The starting design is a 64-residue minibinder with four strands and a helix, and its target is a PLD phosphodiesterase domain-containing protein from the FCB group of bacteria. The binder lays its strands and a long loop against a mostly helical patch of the target. Every structure and outcome here comes from prediction, with no binding measured.

Target sequence: MKISNASFLGVGIKPVFDGEYYPTIIQLIRSADHQCYCSIFIIDHNLKNDADLLVDQILIELANAKWRGVDVKLLIGGSRDNAQIRKTAILAAERAKKLALDYRLASASKNNSNHSKLVIVDNYVLTGSHNWSRGMFGEETQDSVLLENGALAVALTQYFTENWNKSEQHEYDVSL

Starting binder: MWKVIAESTRPVTDEDIKNLKNEGFIKTPSADPRLFYKKIDPDTILFVLIEDGKMQYKLYKRIR

Structure prediction before any mutation:
């Protein structure tokens, strides 16, 4: 279902600027009771510098949520046409696999990249310009919003699930 | 809603790994890093992550 013909009333709204994103997403994932779905275009996991360690902590919190009993899904974006973005996605998928996360890579066979930056935790939605990369946790101008609305979360979960179902692990297996 | 109410990181020993098994921790399928958990009660769970010679503890509490 697409939400283009719907409107939602009574949302709780909090802007999330620049470096505010990291503590916001960490606390949001930690709070999860039922569902934590993340669709993220760039997950720059390298472990070679301090900013990459922050991205890694997000992945670890996802793993802890999974074993806490939360339904966790990580949809890793990427680009068919950009080799560096594709390599970055494969490295993130390797880490997700080692953590035993439920993950998928967006399929290049769709002829577009998954440019989404969408996080759905229970009745909360976090979305905006932030990727999971070092420069976007405090070194760049970035903005997102945190929205509290159960009906919106359900609608966006349906959209996430549609994209999840189109995504498979076959490109990960070919390259690794 | 869950919150982390305590966390720490320290070097891991072989005795620490033995103690996890003896203290009733469950090992997850995560093999690198190794991830263990123990459900203390319905609102309290302790996670232990072991990687690169370090042991990271996180204590989660459900707040009603």
């Amino acid at each position: 279902m697409k939400i283009s013909n719907a409107s939602f009333l009574g949302v709780g709204i909090k802007p999330v600027f620049d470096g505010e994103y990291y503590p916001t997403i960490i606390q949001l994932i930690r709070s999860a009771d039922h569902q934590c779905y993340c669709s993220i275009f760039i997950i720059d996991h390298n472990l070679k510098n301090d900013a990459d360690l922050l991205v890694d902590q997000i992945l670890i919190e996802l793993a802890n949520a999974k074993w806490r009993g939360v339904d966790v899904k990580l949809l890793i974006g990427g680009s068919r046409d950009n080799a560096q973005i594709r390599k970055t996605a494969i490295l993130a998928a390797e880490r997700a696999k080692k953590l035993a996360l439920d993950y998928r890579l967006a399929s290049a066979s769709k002829n577009n990249s998954n440019h989404s930056k969408l996080v759905i935790v229970d009745n909360y939605v976090l979305t905006g310009s932030h990727n999971w990369s070092r420069g976007m946790f405090g070194e760049e101008t970035q903005d997102s919003v945190l929205l509290e609305n159960g009906a919106l979360a359900v609608a966006l979960t349906q959209y996430f699930t549609e994209n999840w179902n189109k995504s498979e692990q076959h490109e990960y297996d070919v390259s690794l | 809603m869950w919150k982390v109410i305590a966390e720490s990181t320290r070097p891991v020993t072989d005795e620490d790994i033995k103690n996890l098994k003896n203290e009733g921790f469950i090992k997850t399928p995560s093999a690198d890093p190794r991830l263990f958990y123990k459900k203390i009660d319905p609102d309290t769970i302790l996670f232990v992550l072991i990687e690169d010679g370090k042991m990271q503890y996180k204590l989660y509490k459900r707040i009603r």

At one edge, binder W2 makes a backbone hydrogen bond with target S31. In the middle, binder Y37, F47 and Y60 meet target N64, W67 and R68. At the other edge, the binder loop spanning T28 to P33 runs from target W67 to R95, K98 and L99. Each trial alters the best design so far, called the parent.

## Trial 1: positions 32 and 62

Changing D to A at position 32 and R to V at position 62 brings a large predicted loss. In the parent, loop residue D32 only grazes target R95, K98 and L99, while R62 on strand 4 forms a salt bridge with target D33. Valine cannot supply that charge, which may matter, but the variant has no reliable pose and the two effects cannot be separated.

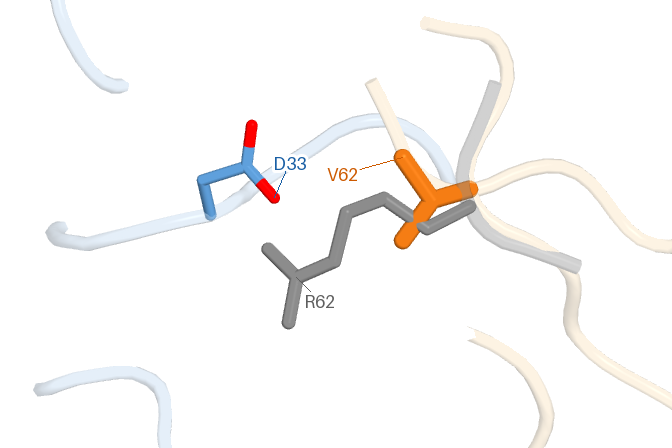
R to V at position 62, overlaid on the parent's pose near target D33, with the old side chain gray, the new one orange and target residues blue. Here and below, any dashes link polar atoms that lie close in one sampled model; the text goes by what most predictions agree on, which may be fewer bonds.

## Trial 2: position 56

Q to E at position 56 leaves the prediction essentially unchanged. This strand 4 glutamine only brushes target Q57 and I60, and glutamate finds no lasting partner. Binder D32 picks up a backbone hydrogen bond to target R95, without evident benefit. The parent stays.

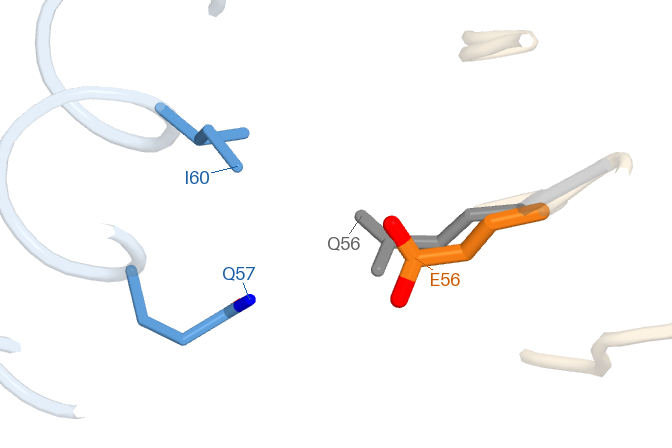
Q to E at position 56, with target Q57 and I60.

## Trial 3: positions 30 and 32

S to A at position 30, together with D to E at position 32, yields a predicted gain. Alanine gives up serine's hydrogen bond to the backbone of target K98 but still rests against L99. E32 packs on K98, forms a salt bridge with it and makes a backbone hydrogen bond to R95. Glutamate's extra carbon plausibly helps it reach the lysine, although neither substitution is tested alone. Both carry forward.

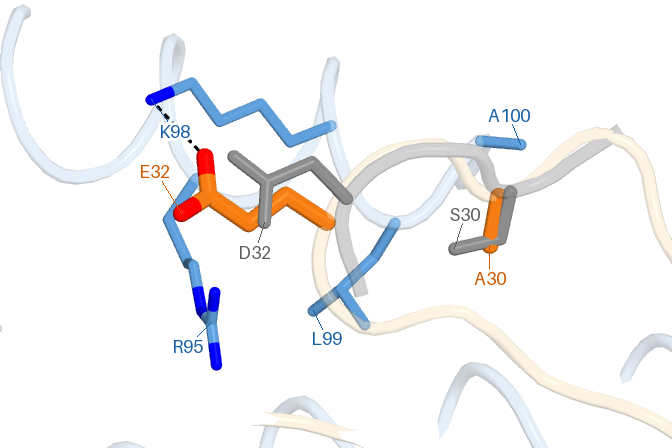
S to A at position 30 and D to E at position 32, with target R95, K98, L99 and A100.

## Trial 4: positions 31 and 47

A predicted loss follows A to V at position 31 and F to V at position 47. In the loop, V31 keeps alanine's backbone hydrogen bond with target K98 and adds packing against it. On strand 3, however, F47 lies against target N64, W67 and R68, whereas valine scarcely reaches N64. Losing the central ring is the likelier cause.

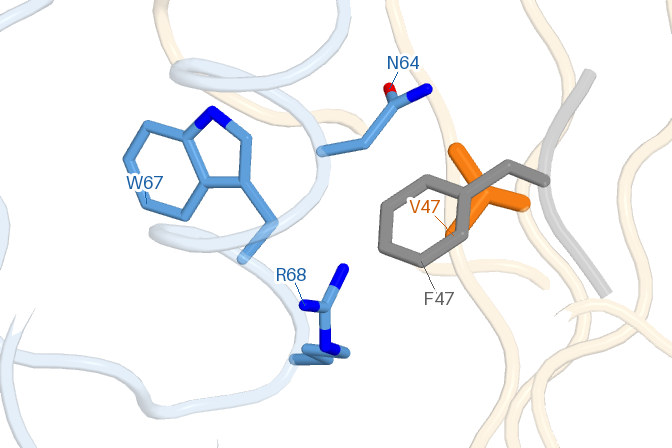
F to V at position 47, with target N64, W67 and R68.

## Trial 5: positions 35 and 39

Substituting L to F at position 35 and K to A at position 39, both on strand 2, produces a predicted loss. F35 extends leucine's contact with target A63 to N64 and W67. A39 drops a faint contact with W67, and binder K58 loses a hydrogen bond to target Q57. The contacts offer no clear explanation, though the larger ring may fit less comfortably.

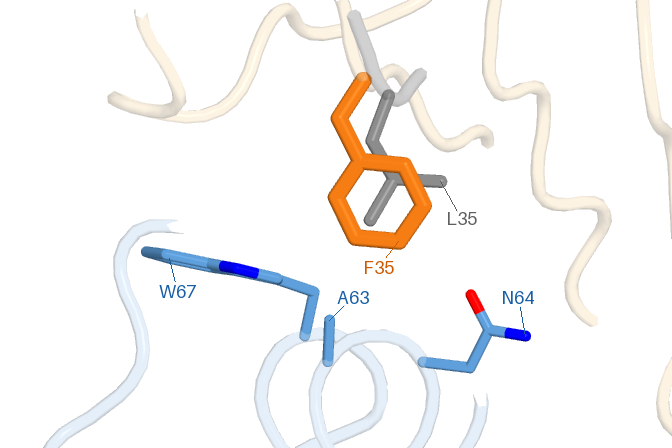
L to F at position 35, with target A63, N64 and W67.

## Trial 6: position 35

On its own, L to R at position 35 gives a predicted loss. Arginine trades packing on target A63 for a hydrogen bond to the backbone of L99. The binder loop also loses A30's packing on L99, A31's backbone bond with K98 and E32's salt bridge. A long, charged side chain here seems to unsettle the neighboring loop.

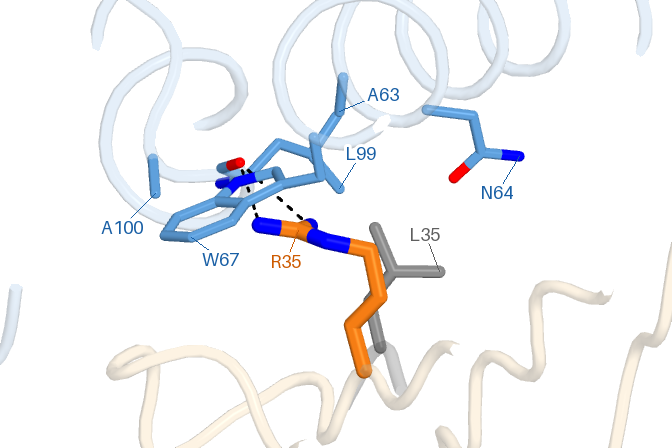
L to R at position 35, with target A63, N64, W67, L99 and A100.

## Trial 7: positions 1, 49 and 51

M to F at position 1, L to P at position 49 and E to I at position 51 together cause a large predicted loss. In the parent, M1 contacts target S31 and D33, L49 packs on I60, and E51 pairs with R95 despite lying near the acidic D56. The variant cannot be placed with confidence. Proline, lacking a backbone NH, could disrupt strand 3, and isoleucine cannot preserve the salt bridge.

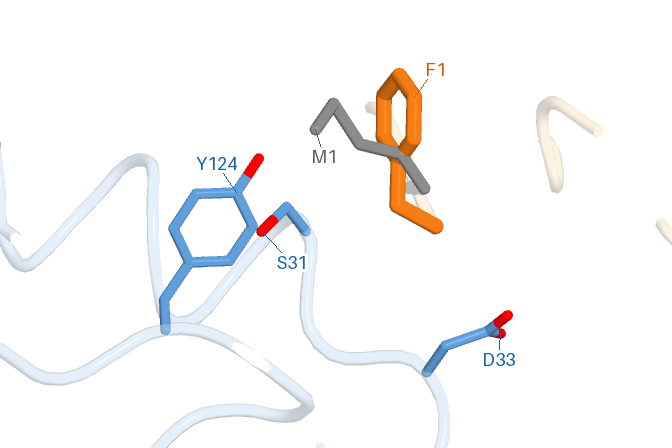
M to F at position 1, with target S31, D33 and Y124.

## Trial 8: positions 9, 31 and 57

Combining T to S at position 9, A to W at position 31 and Y to F at position 57 leads to a predicted gain. Strand positions 9 and 57 have no stable target contact before or after. W31 retains the backbone bond with target K98 and adds packing on K97 and K98. A broad ring suits the hydrocarbon stems of lysines, making tryptophan a plausible but unproven contributor. All three substitutions enter the parent.

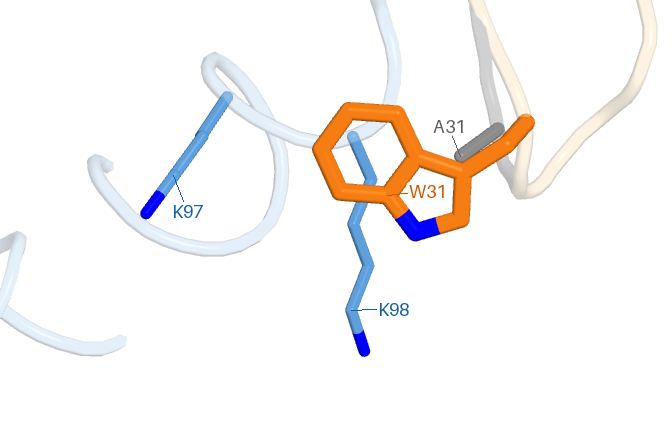
A to W at position 31, with target K97 and K98.

## Trial 9: positions 30, 31 and 51

With A to G at position 30, W to Y at position 31 and E to Y at position 51, the result is a large predicted loss. No dependable pose emerges. Glycine removes the methyl group that meets target L99 and may loosen the loop. Tyrosine offers K97 and K98 a smaller ring at 31, and at 51 it lacks the charge that pairs with R95. Any of these could contribute.

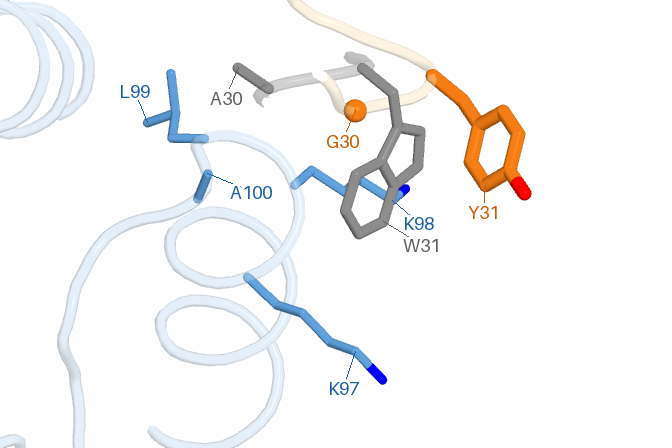
W to Y at position 31 and A to G at position 30, overlaid on the parent's pose near target K97, K98, L99 and A100.

## Trial 10: position 3

K to L at position 3 registers as a predicted loss. Neither side chain holds a contact with the target from this spot on strand 1, so the interface contacts do not explain it.

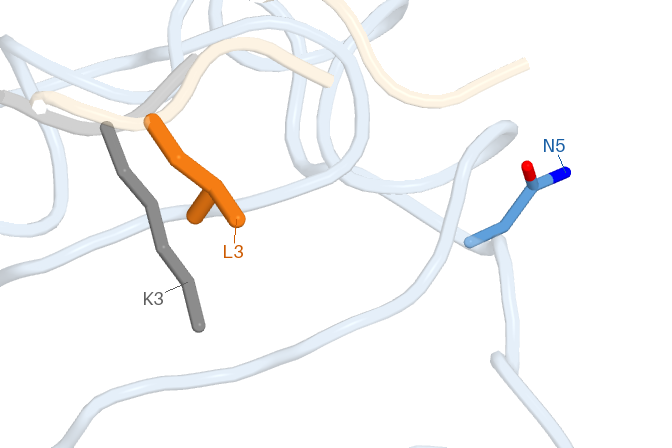
K to L at position 3, with target N5.

## Trial 11: positions 3, 32 and 37

A large predicted loss comes from K to A at position 3, E to H at position 32 and Y to V at position 37. The variant's placement is uncertain. K3 has no steady partner, but E32 pairs with target K98 and Y37 packs on W67. Histidine lacks the negative charge and valine the aromatic face, so two separate attachments may suffer.

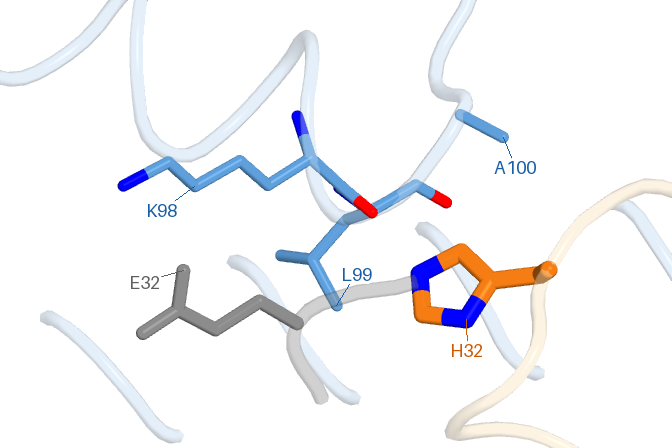
E to H at position 32, overlaid on the parent's pose near target K98, L99 and A100.

## Trial 12: positions 30 and 37

Pairing A to D at position 30 with Y to F at position 37 results in a large predicted loss. F37 still packs on target W67, but D30 loses contact with L99, and the binder shifts. Its W2 swaps a backbone bond with target S31 for one with R30, while its I26 and T28 find target W67 and A100, respectively. A charge beside the nonpolar L99 is a reasonable suspect, though tyrosine's missing hydroxyl could also matter.

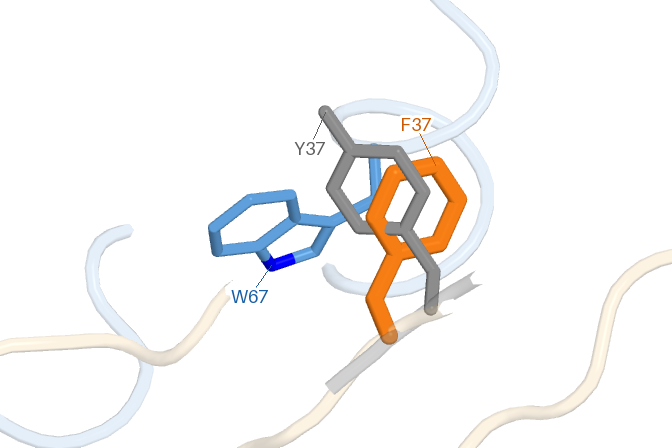
Y to F at position 37, with target W67.

## Trial 13: positions 7, 21 and 31

E to Q at position 7, K to L at position 21 and W to E at position 31 add up to a predicted loss. Q7 loses a light contact with target R30, and helix position 21 has no steady contact either way. E31 keeps the backbone bond with K98 but gives up the packing on K97 and K98, forming no salt bridge in return. Binder M1 and W2 also lose hydrogen bonds to target D33 and S31, respectively. Lost packing and a looser strand edge may both count.

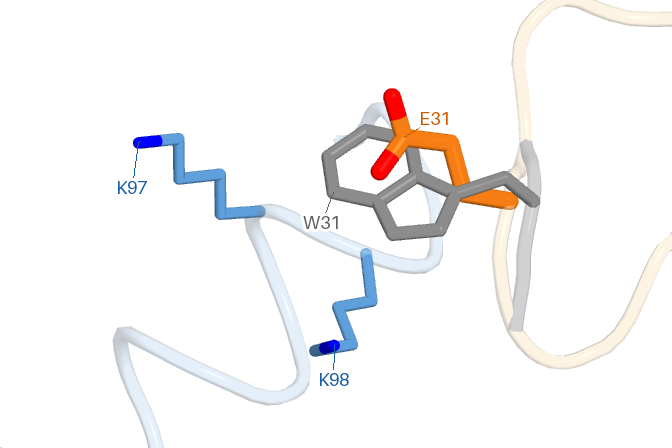
W to E at position 31, with target K97 and K98.

## Trial 14: position 58

K to T at position 58 delivers a predicted gain. The strand 4 lysine forms a salt bridge with target E61 but also sits near the positive R30. Threonine has neither interaction and only skims N64. Relief from repulsion may outweigh the lost bridge, and threonine's branched side chain generally suits strands. This variant becomes the parent.

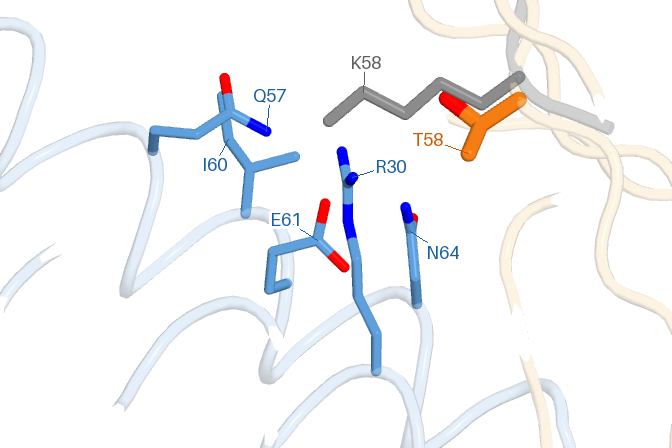
K to T at position 58, with target R30, Q57, I60, E61 and N64.

## Trial 15: positions 28 and 51

T to F at position 28 with E to V at position 51 incurs a large predicted loss. No trustworthy pose remains. Loop residue T28 sits against target W67, where a bulky ring might not fit, and valine cannot continue E51's salt bridge with R95.

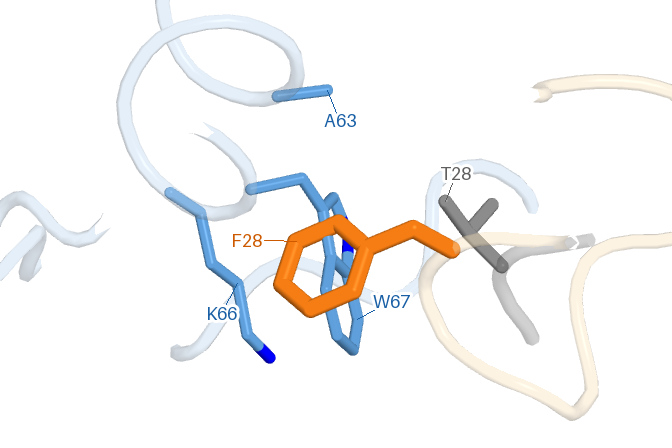
T to F at position 28, overlaid on the parent's pose near target A63, K66 and W67.

## Trial 16: positions 4 and 37

For V to A at position 4 and Y to D at position 37, the outcome is a large predicted loss. The binder has no well-defined placement. Alanine shortens the strand 1 side chain that packs on target R30, and aspartate puts a charge where an aromatic ring meets W67. Both could weaken the packing.

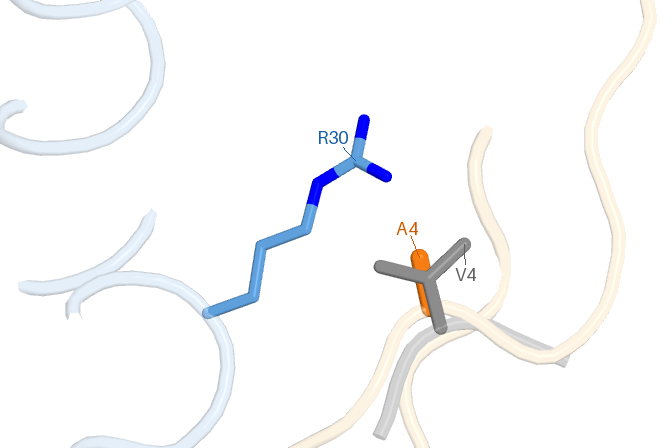
V to A at position 4, overlaid on the parent's pose near target R30.

## What the target wants

The best design comes from trial 14, with a confidently modelled interface and a large predicted gain over the start. It carries S9, A30, W31, E32, F57 and T58.

Final binder: MWKVIAESSRPVTDEDIKNLKNEGFIKTPAWEPRLFYKKIDPDTILFVLIEDGKMQFTLYKRIR

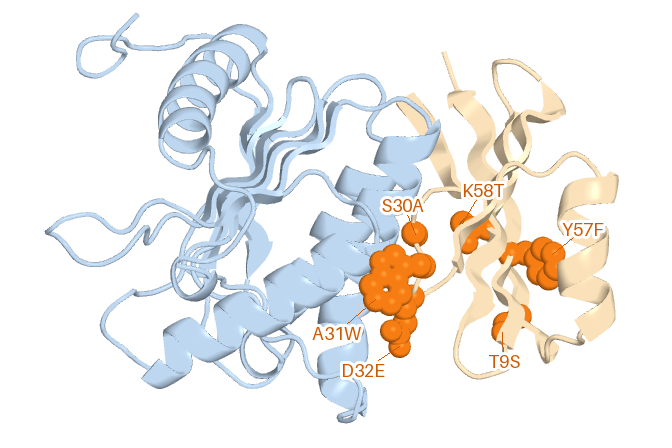
The final complex, with the target pale blue, the binder pale orange and side chains that differ from the start as orange spheres.

The predictions favor an aromatic center, with binder Y37 on target W67, F47 across N64, W67 and R68, and Y60 packing and hydrogen bonding nearby. Leucine at 35, against target A63, fares better than arginine. In the loop, they favor small side chains at 28 and 30, tryptophan at 31 against target K98, and glutamate at 32 to pair with that lysine.

Around the rim, the favored design keeps binder W2 on target S31, V4 and E7 on R30, L49 on I60, and salt bridges from binder E51 to target R95 and binder R62 to target D33. Position 58 prefers neutral threonine to lysine.

The predictions discourage shrinking the central rings, placing charge at 30 or 35, putting proline in strand 3, and replacing K3 with leucine. Every variant lacking E51 suffers a large predicted loss, but always alongside other substitutions. Like much of this advice, keeping it rests on combined changes, so it is less certain than the single-substitution results at 3, 35 and 58.